# Mutational study of a minibinder against an HTH cro/C1-type domain

The surface covered by the binder lay on an HTH cro/C1-type domain-containing protein from the Terrabacteria group. It comprised a basic helical patch, a threonine-rich stretch and an adjoining loop bearing an arginine. All structures and binding outcomes described here came from computation, and none from experiment.

Target sequence: MGNLLLEFGKKVKYYRKLAGFSQEILAEKLDLTPTTITLIETGRNFVNSATLENICSVLNVEPCALFDFKSDMLTKENEYAHQISTLSKNLSPDKQKHIIEILKTFQ

Starting 72-residue minibinder: SDSDRAELEEREERLEAMMDAVLDALFESLEENGIDPNDEEQPSKNPEAQRLMEAIFQNSQAIDDLEDEIAQ

This is the structural model for those sequences.
Amino acid sequence: MGNLLLEFGKKVKYYRKLAGFSQEILAEKLDLTPTTITLIETGRNFVNSATLENICSVLNVEPCALFDFKSDMLTKENEYAHQISTLSKNLSPDKQKHIIEILKTFQ
Amino acid sequence: SDSDRAELEEREERLEAMMDAVLDALFESLEENGIDPNDEEQPSKNPEAQRLMEAIFQNSQAIDDLEDEIAQ
Repeated sequence: MGNLLLEFGKKVKYYRKLAGFSQEILAEKLDLTPTTITLIETGRNFVNSATLENICSVLNVEPCALFDFKSDMLTKENEYAHQISTLSKNLSPDKQKHIIEILKTFQ
Repeated sequence: SDSDRAELEEREERLEAMMDAVLDALFESLEENGIDPNDEEQPSKNPEAQRLMEAIFQNSQAIDDLEDEIAQ
């Protein structure tokens, strides 16, 4: 069970940093303390369903992203590809099309 | 240089491991003292809760700062 909580906590930390939030800011947005955020992110505590939903809403991710531990076997080679995927999926369709056109220019 | 970057990353890994061990001790102390980490009012009423939660915050911020330096 420690592996599950640790992997989940790593995902929460990853998406928090991707969103540009400090632990203090995330705690405020979730109505938790920074100490509680540290507990979650270091795998020392888990979350109930309400907190999970709030995390997903605040970080703008689907719950499956927080449990996608196999893609979280990130190496330096695939880390940027994962960030591109994560950042782009919450954009409007017009902005997503723009990103595709930009990426095509690197082919 | 590549050797400077590798040396920095190794030192940062050692620092992260040490800071994680300190977090273990701090959270164990919270538990032993019956302190609820989500109770915003305990620090103002309980100096031990204030000390422990502040230490956890400082340790966690240092780890975040170190990780942000590595990512640059």

In the starting model, binder helix 1 placed Asp20 and Asp24 against target Arg44, with Leu23 and Phe27 alongside. A binder loop reached target Thr33 and Thr36, while helix 3 presented Asp64, Glu67 and Asp68 to the target's basic patch of Lys13, Arg16 and Lys17. Each mutant was made from, and compared with, the best design so far, termed the baseline.

## F27L/D68Q

According to the prediction, F27L/D68Q made the binder worse at holding the target. Binder Phe27 had rested against target Thr35, Thr38, Leu39 and Arg44, and binder Asp68 had paired with target Lys17. The mutant could not be placed reliably, so lost aromatic bulk and lost charge remained only possible causes.

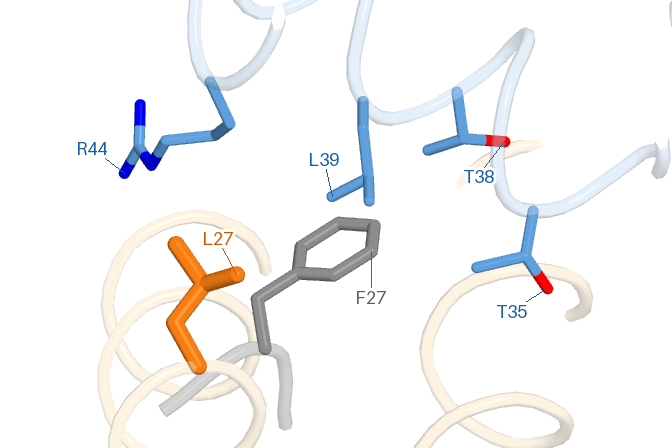
F27L beside target Thr35, Thr38, Leu39 and Arg44, with the old side chain gray, the new one orange and target residues blue. Dashes in these pictures mark polar contacts in a single prediction; the text goes by what most predictions agree on, which may be fewer bonds.

## E9L/F57E

The E9L/F57E mutant had a predicted affinity similar to that of the baseline, which was retained. In binder helix 3, Phe57 had lain against target Glu24, whereas Glu57 met target Pro34 and hydrogen-bonded to the backbone and side chain of Thr35. Binder position 9 made no lasting contact in either form. The contacts did not explain why the new bonds brought no gain.

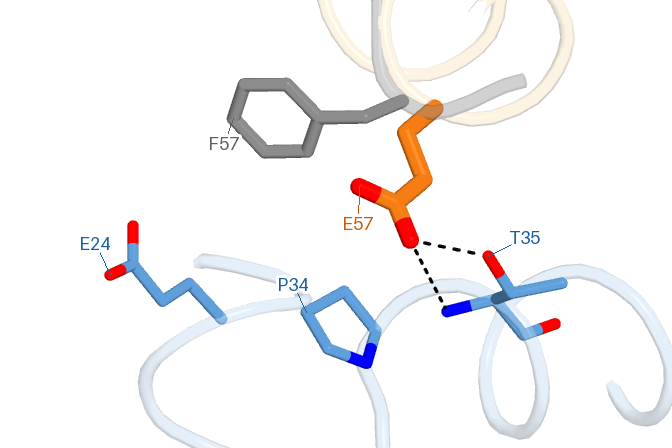
F57E with target Glu24, Pro34 and Thr35.

## D64A

D64A was computed to be strongly unfavorable for binding. Binder Asp64 had formed salt bridges with target Arg16 and Lys17, and the alanine mutant yielded no trustworthy arrangement of the complex. This single mutation suggested that the carboxylate anchored helix 3 to the basic patch.

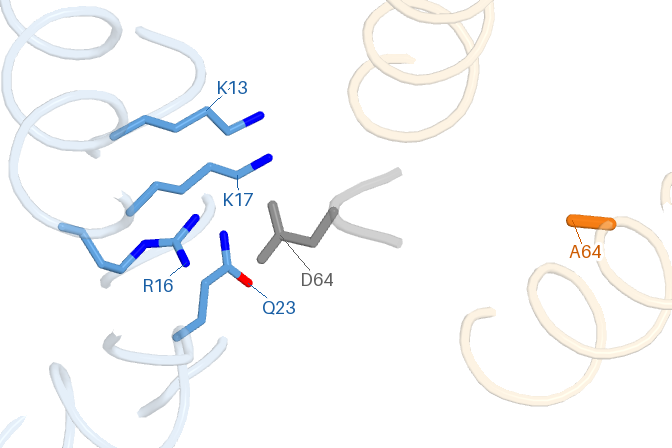
D64A, laid onto the earlier design's pose, with target Lys13, Arg16, Lys17 and Gln23.

## A25H/F57E

The predicted affinity of A25H/F57E exceeded that of the baseline, and both mutations were carried forward. Binder position 57 again moved from target Glu24 to Pro34, while position 25 in helix 1 had no stable partner before or after. Since F57E had given no gain alongside E9L, the accompanying mutation evidently mattered, for reasons the contacts did not reveal.

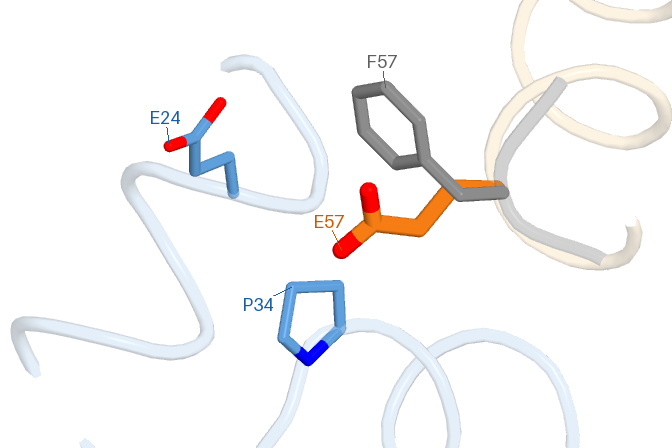
F57E with target Glu24 and Pro34.

## D20K/N38R

In the model, D20K/N38R weakened the binder's hold. Binder Lys20 lost the salt bridge and backbone hydrogen bond that aspartate had made with target Arg44, as might be expected of a charge reversal. In the binder loop, Arg38 merely leaned on target Thr36, where asparagine had hydrogen-bonded to both Thr33 and Thr36. Either loss could have been responsible.

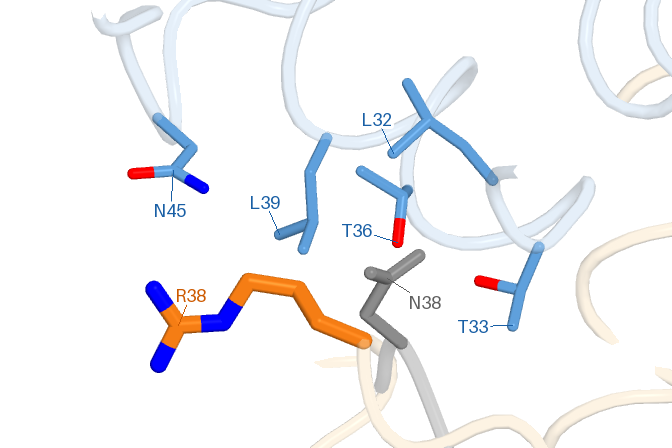
N38R with target Leu32, Thr33, Thr36, Leu39 and Asn45.

## N38D/S60A

For N38D/S60A, computed affinity was lower than the baseline's. Binder Asp38 gave up the asparagine's hydrogen bonds and only grazed target Asn45. In helix 3, Ala60 lacked the hydroxyl that had bonded to target Gln23 and Thr38. Both mutations removed a hydrogen-bond donor, plausibly a liability on this polar surface.

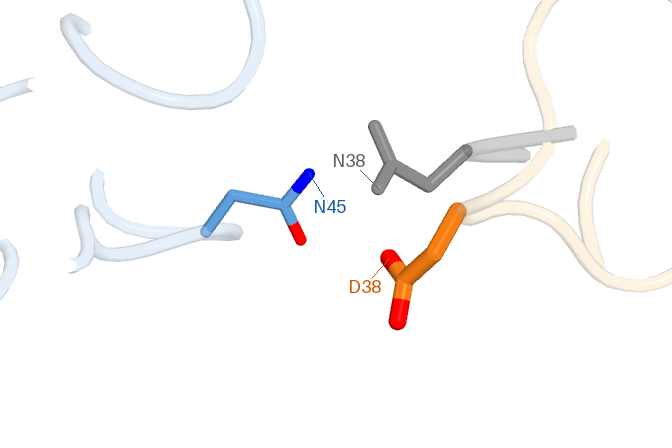
N38D near target Asn45, with the old binder laid onto the new pose.

## L26F

L26F was predicted to favor binding and joined the baseline. In binder helix 1, Leu26 had made no persistent contact, but the larger phenylalanine reached target Thr35. Its neighbors adjusted: binder Met19 met target Thr38, binder Leu23 shifted from Thr38 to Thr42, and binder Phe27 left Thr35 and Thr38. Binder Glu40 also gained a hydrogen bond to target Thr36. The benefit may therefore have reflected both the ring's reach and this wider rearrangement.

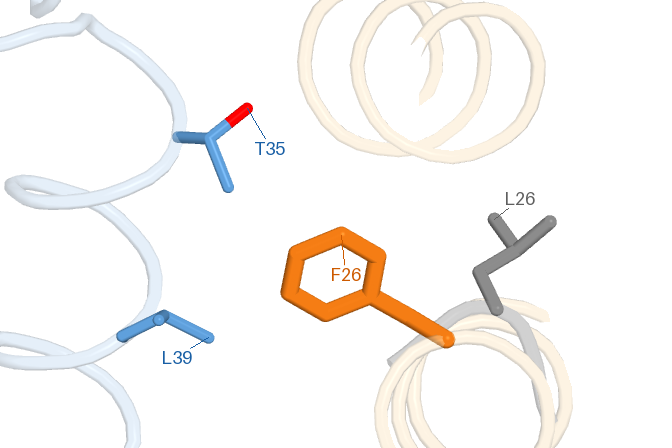
L26F with target Thr35 and Leu39.

## E40V

The modelled affinity of E40V trailed that of the baseline. Glu40 in the binder loop had contacted target Leu32 and hydrogen-bonded to Thr36, whereas valine only brushed Thr33 and Thr36. Binder Phe26 also lost target Thr35. A short, nonpolar side chain apparently could not replace glutamate's reach and bonding.

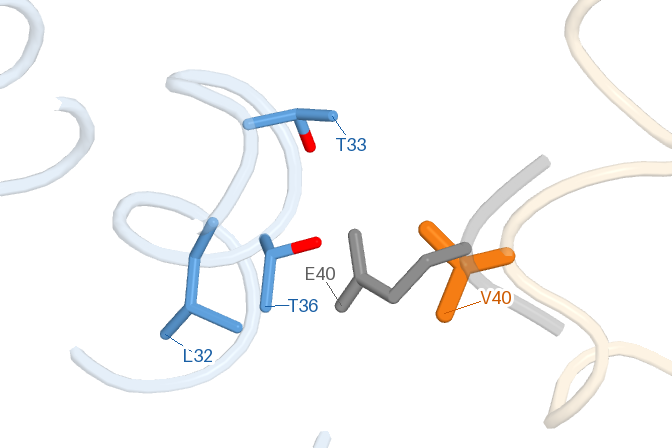
E40V with target Leu32, Thr33 and Thr36.

## K45G/S60A

The prediction showed K45G/S60A loosening the binder's grip. Binder Ala60 again forfeited the hydrogen bond to target Gln23, and the links from binder Glu40 to target Thr36 and binder Asp64 to target Lys13 disappeared. Binder position 45 had no regular target partner, although glycine could have destabilized helix 2. Both mutants containing S60A thus implicated the serine without isolating it.

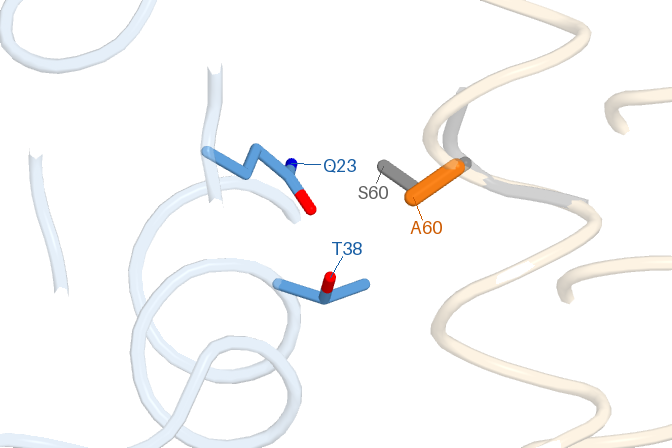
S60A with target Gln23 and Thr38.

## E57F/E67D

The E57F/E67D mutant had a far lower predicted affinity than the baseline. Restoring binder Phe57 recovered contact with target Glu24 but sacrificed the hydrogen bonds that Glu57 now made to Thr35. The shorter binder Asp67 kept its salt bridge to target Lys13 but not to Lys17. Binder Phe26 and Glu40 lost contacts too, suggesting that the disturbance spread beyond helix 3.

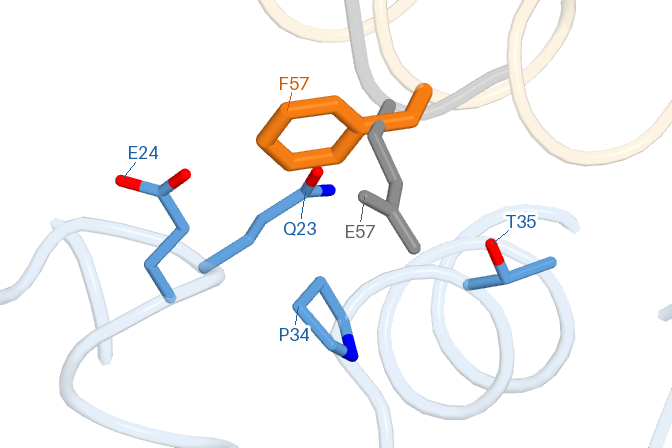
E57F with target Gln23, Glu24, Pro34 and Thr35.

## M19L/L23I

M19L/L23I was computed to be highly favorable for binding, and both helix 1 mutations were kept. Binder Leu19 preserved methionine's contact with target Thr38, while binder Ile23 exchanged target Thr42 for Leu39 and stayed against Arg44. Binder Ser60 gained a hydrogen bond to target Thr38. The reshaped hydrophobic pair may have seated both helices better, though neither mutation could be credited alone.

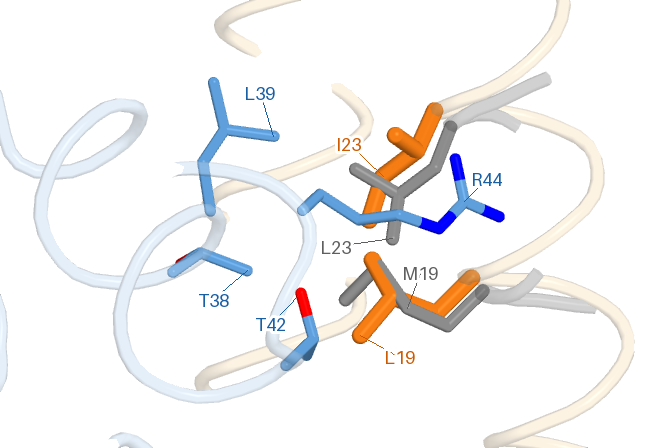
M19L and L23I with target Thr38, Leu39, Thr42 and Arg44.

## D20E/M53L

The affinity expected of D20E/M53L fell far below the baseline's. Despite retaining its charge, binder Glu20 lost the salt bridge to target Arg44. In helix 3, Leu53 still touched target Thr35 but lacked methionine's backbone hydrogen bond to it and its contact with Thr33. Binder Phe26 and Glu40 also shed contacts. Side-chain length or shape seemed to matter at one or both sites.

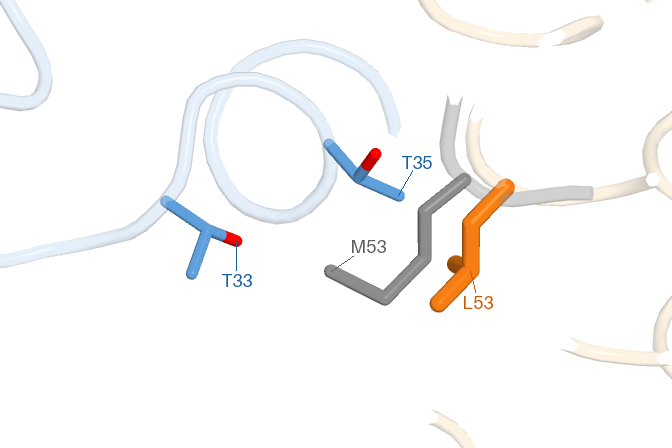
M53L with target Thr33 and Thr35.

## F27E/E57I

According to the prediction, F27E/E57I left the binder less able to hold the target. Binder Glu27 formed a salt bridge with target Arg44 in place of the ring's contacts with Leu39 and Arg44. Binder Ile57 stayed against target Pro34 without bonding to Thr35, and binder Ser60 lost its bond to target Thr38. The added ion pair apparently did not repay these losses.

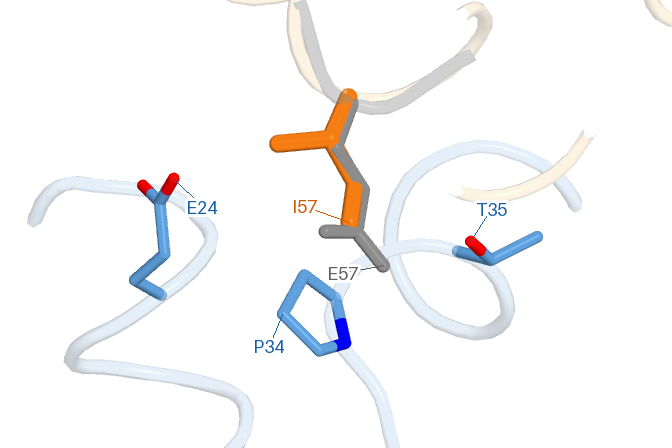
E57I with target Glu24, Pro34 and Thr35.

## E40I/I56L

With E40I/I56L, modelled affinity was lower than the baseline's. Binder Ile40 lost the hydrogen bonds to target Thr33 and Thr36, echoing the valine mutant. Leu56 in helix 3 retained target Thr35 but not Thr38, and the contacts of helix 1 shifted. The result fitted a preference for glutamate in the loop, although I56L may have contributed.

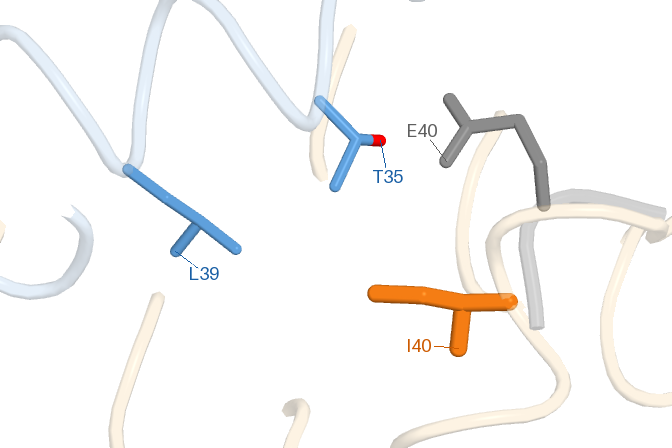
E40I near target Thr35 and Leu39, with the old binder laid onto the new pose.

## E7A

E7A was predicted to be neutral for binding and was not adopted. Neither side chain at this early position of binder helix 1 engaged the target consistently, which probably explained the tolerance.

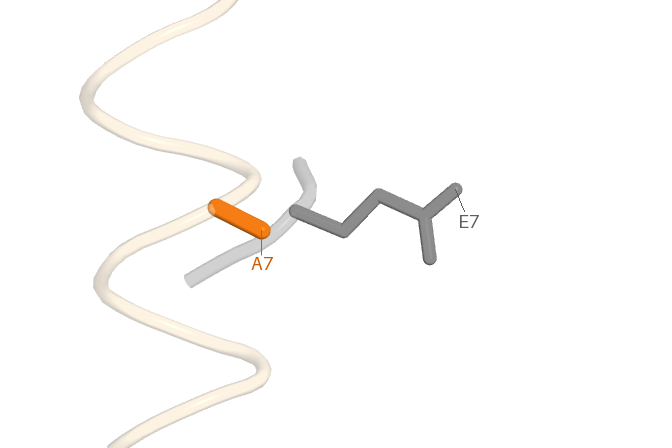
E7A, with no target residue close enough to be drawn.

## M53D/I63Q

The computed affinity of M53D/I63Q lagged far behind the baseline's. In binder helix 3, Met53 had covered target Thr33 and Thr35, while Ile63 had only skimmed target Lys13. Placing a short, charged group at the methionine's contact was a plausible cause, but no dependable model of the complex emerged, and I63Q could not be excluded.

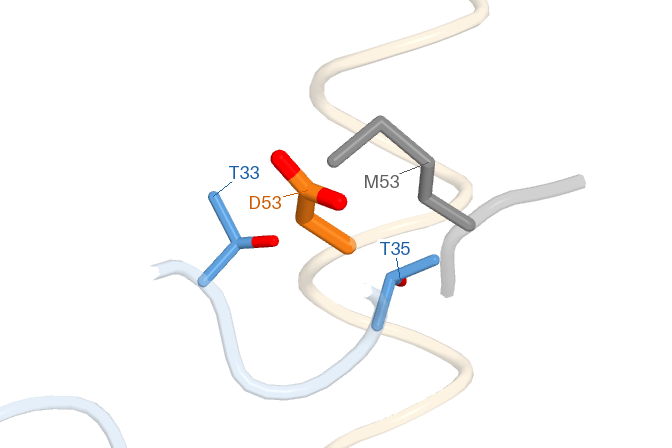
M53D, laid onto the earlier design's pose, with target Thr33 and Thr35.

## The final design: M19L/L23I/A25H/L26F/F57E

The best design combined A25H/F57E, L26F and M19L/L23I. Its interface was modelled with confidence, and it was predicted to bind far better than the starting design.

Final sequence: SDSDRAELEEREERLEAMLDAVIDHFFESLEENGIDPNDEEQPSKNPEAQRLMEAIEQNSQAIDDLEDEIAQ

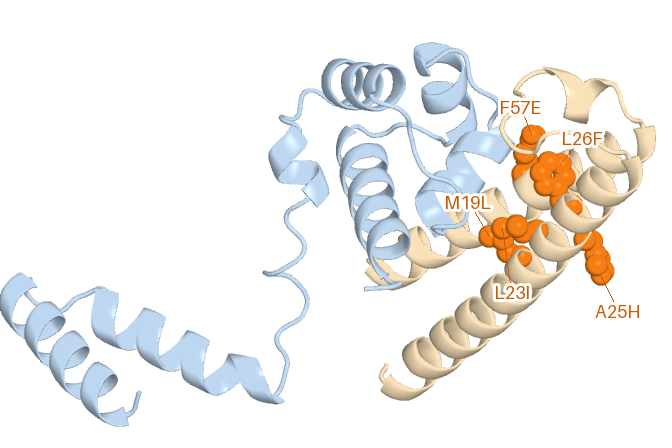
The final complex, with the target pale blue, the binder pale orange and side chains that differ from the start as orange spheres.

Overall, the predictions favored a binder with acidic groups flanking a closely fitted hydrophobic center. Binder Asp64, Glu67 and Asp68 met the target's basic patch, with the clearest evidence for Asp64, while binder Asp20 and Asp24 paired with target Arg44. Between them, binder Leu19, Ile23, Phe26, Phe27, Met53 and Ile56 covered the region around target Thr35, Thr38 and Leu39, with an aromatic ring preferred to leucine at position 26. The target's threonines and Gln23 were best served by hydrogen-bonding partners at binder Glu40, Glu57 and Ser60.

The predictions argued against removing the interface acids, replacing the hydrogen-bonding residues with nonpolar ones, or putting charge at binder positions 27 and 53, although much of this evidence came from paired mutations. Even conservative exchanges accompanied large changes in both directions, so the preferred side chains appeared to be defined by length and shape as well as by chemical class.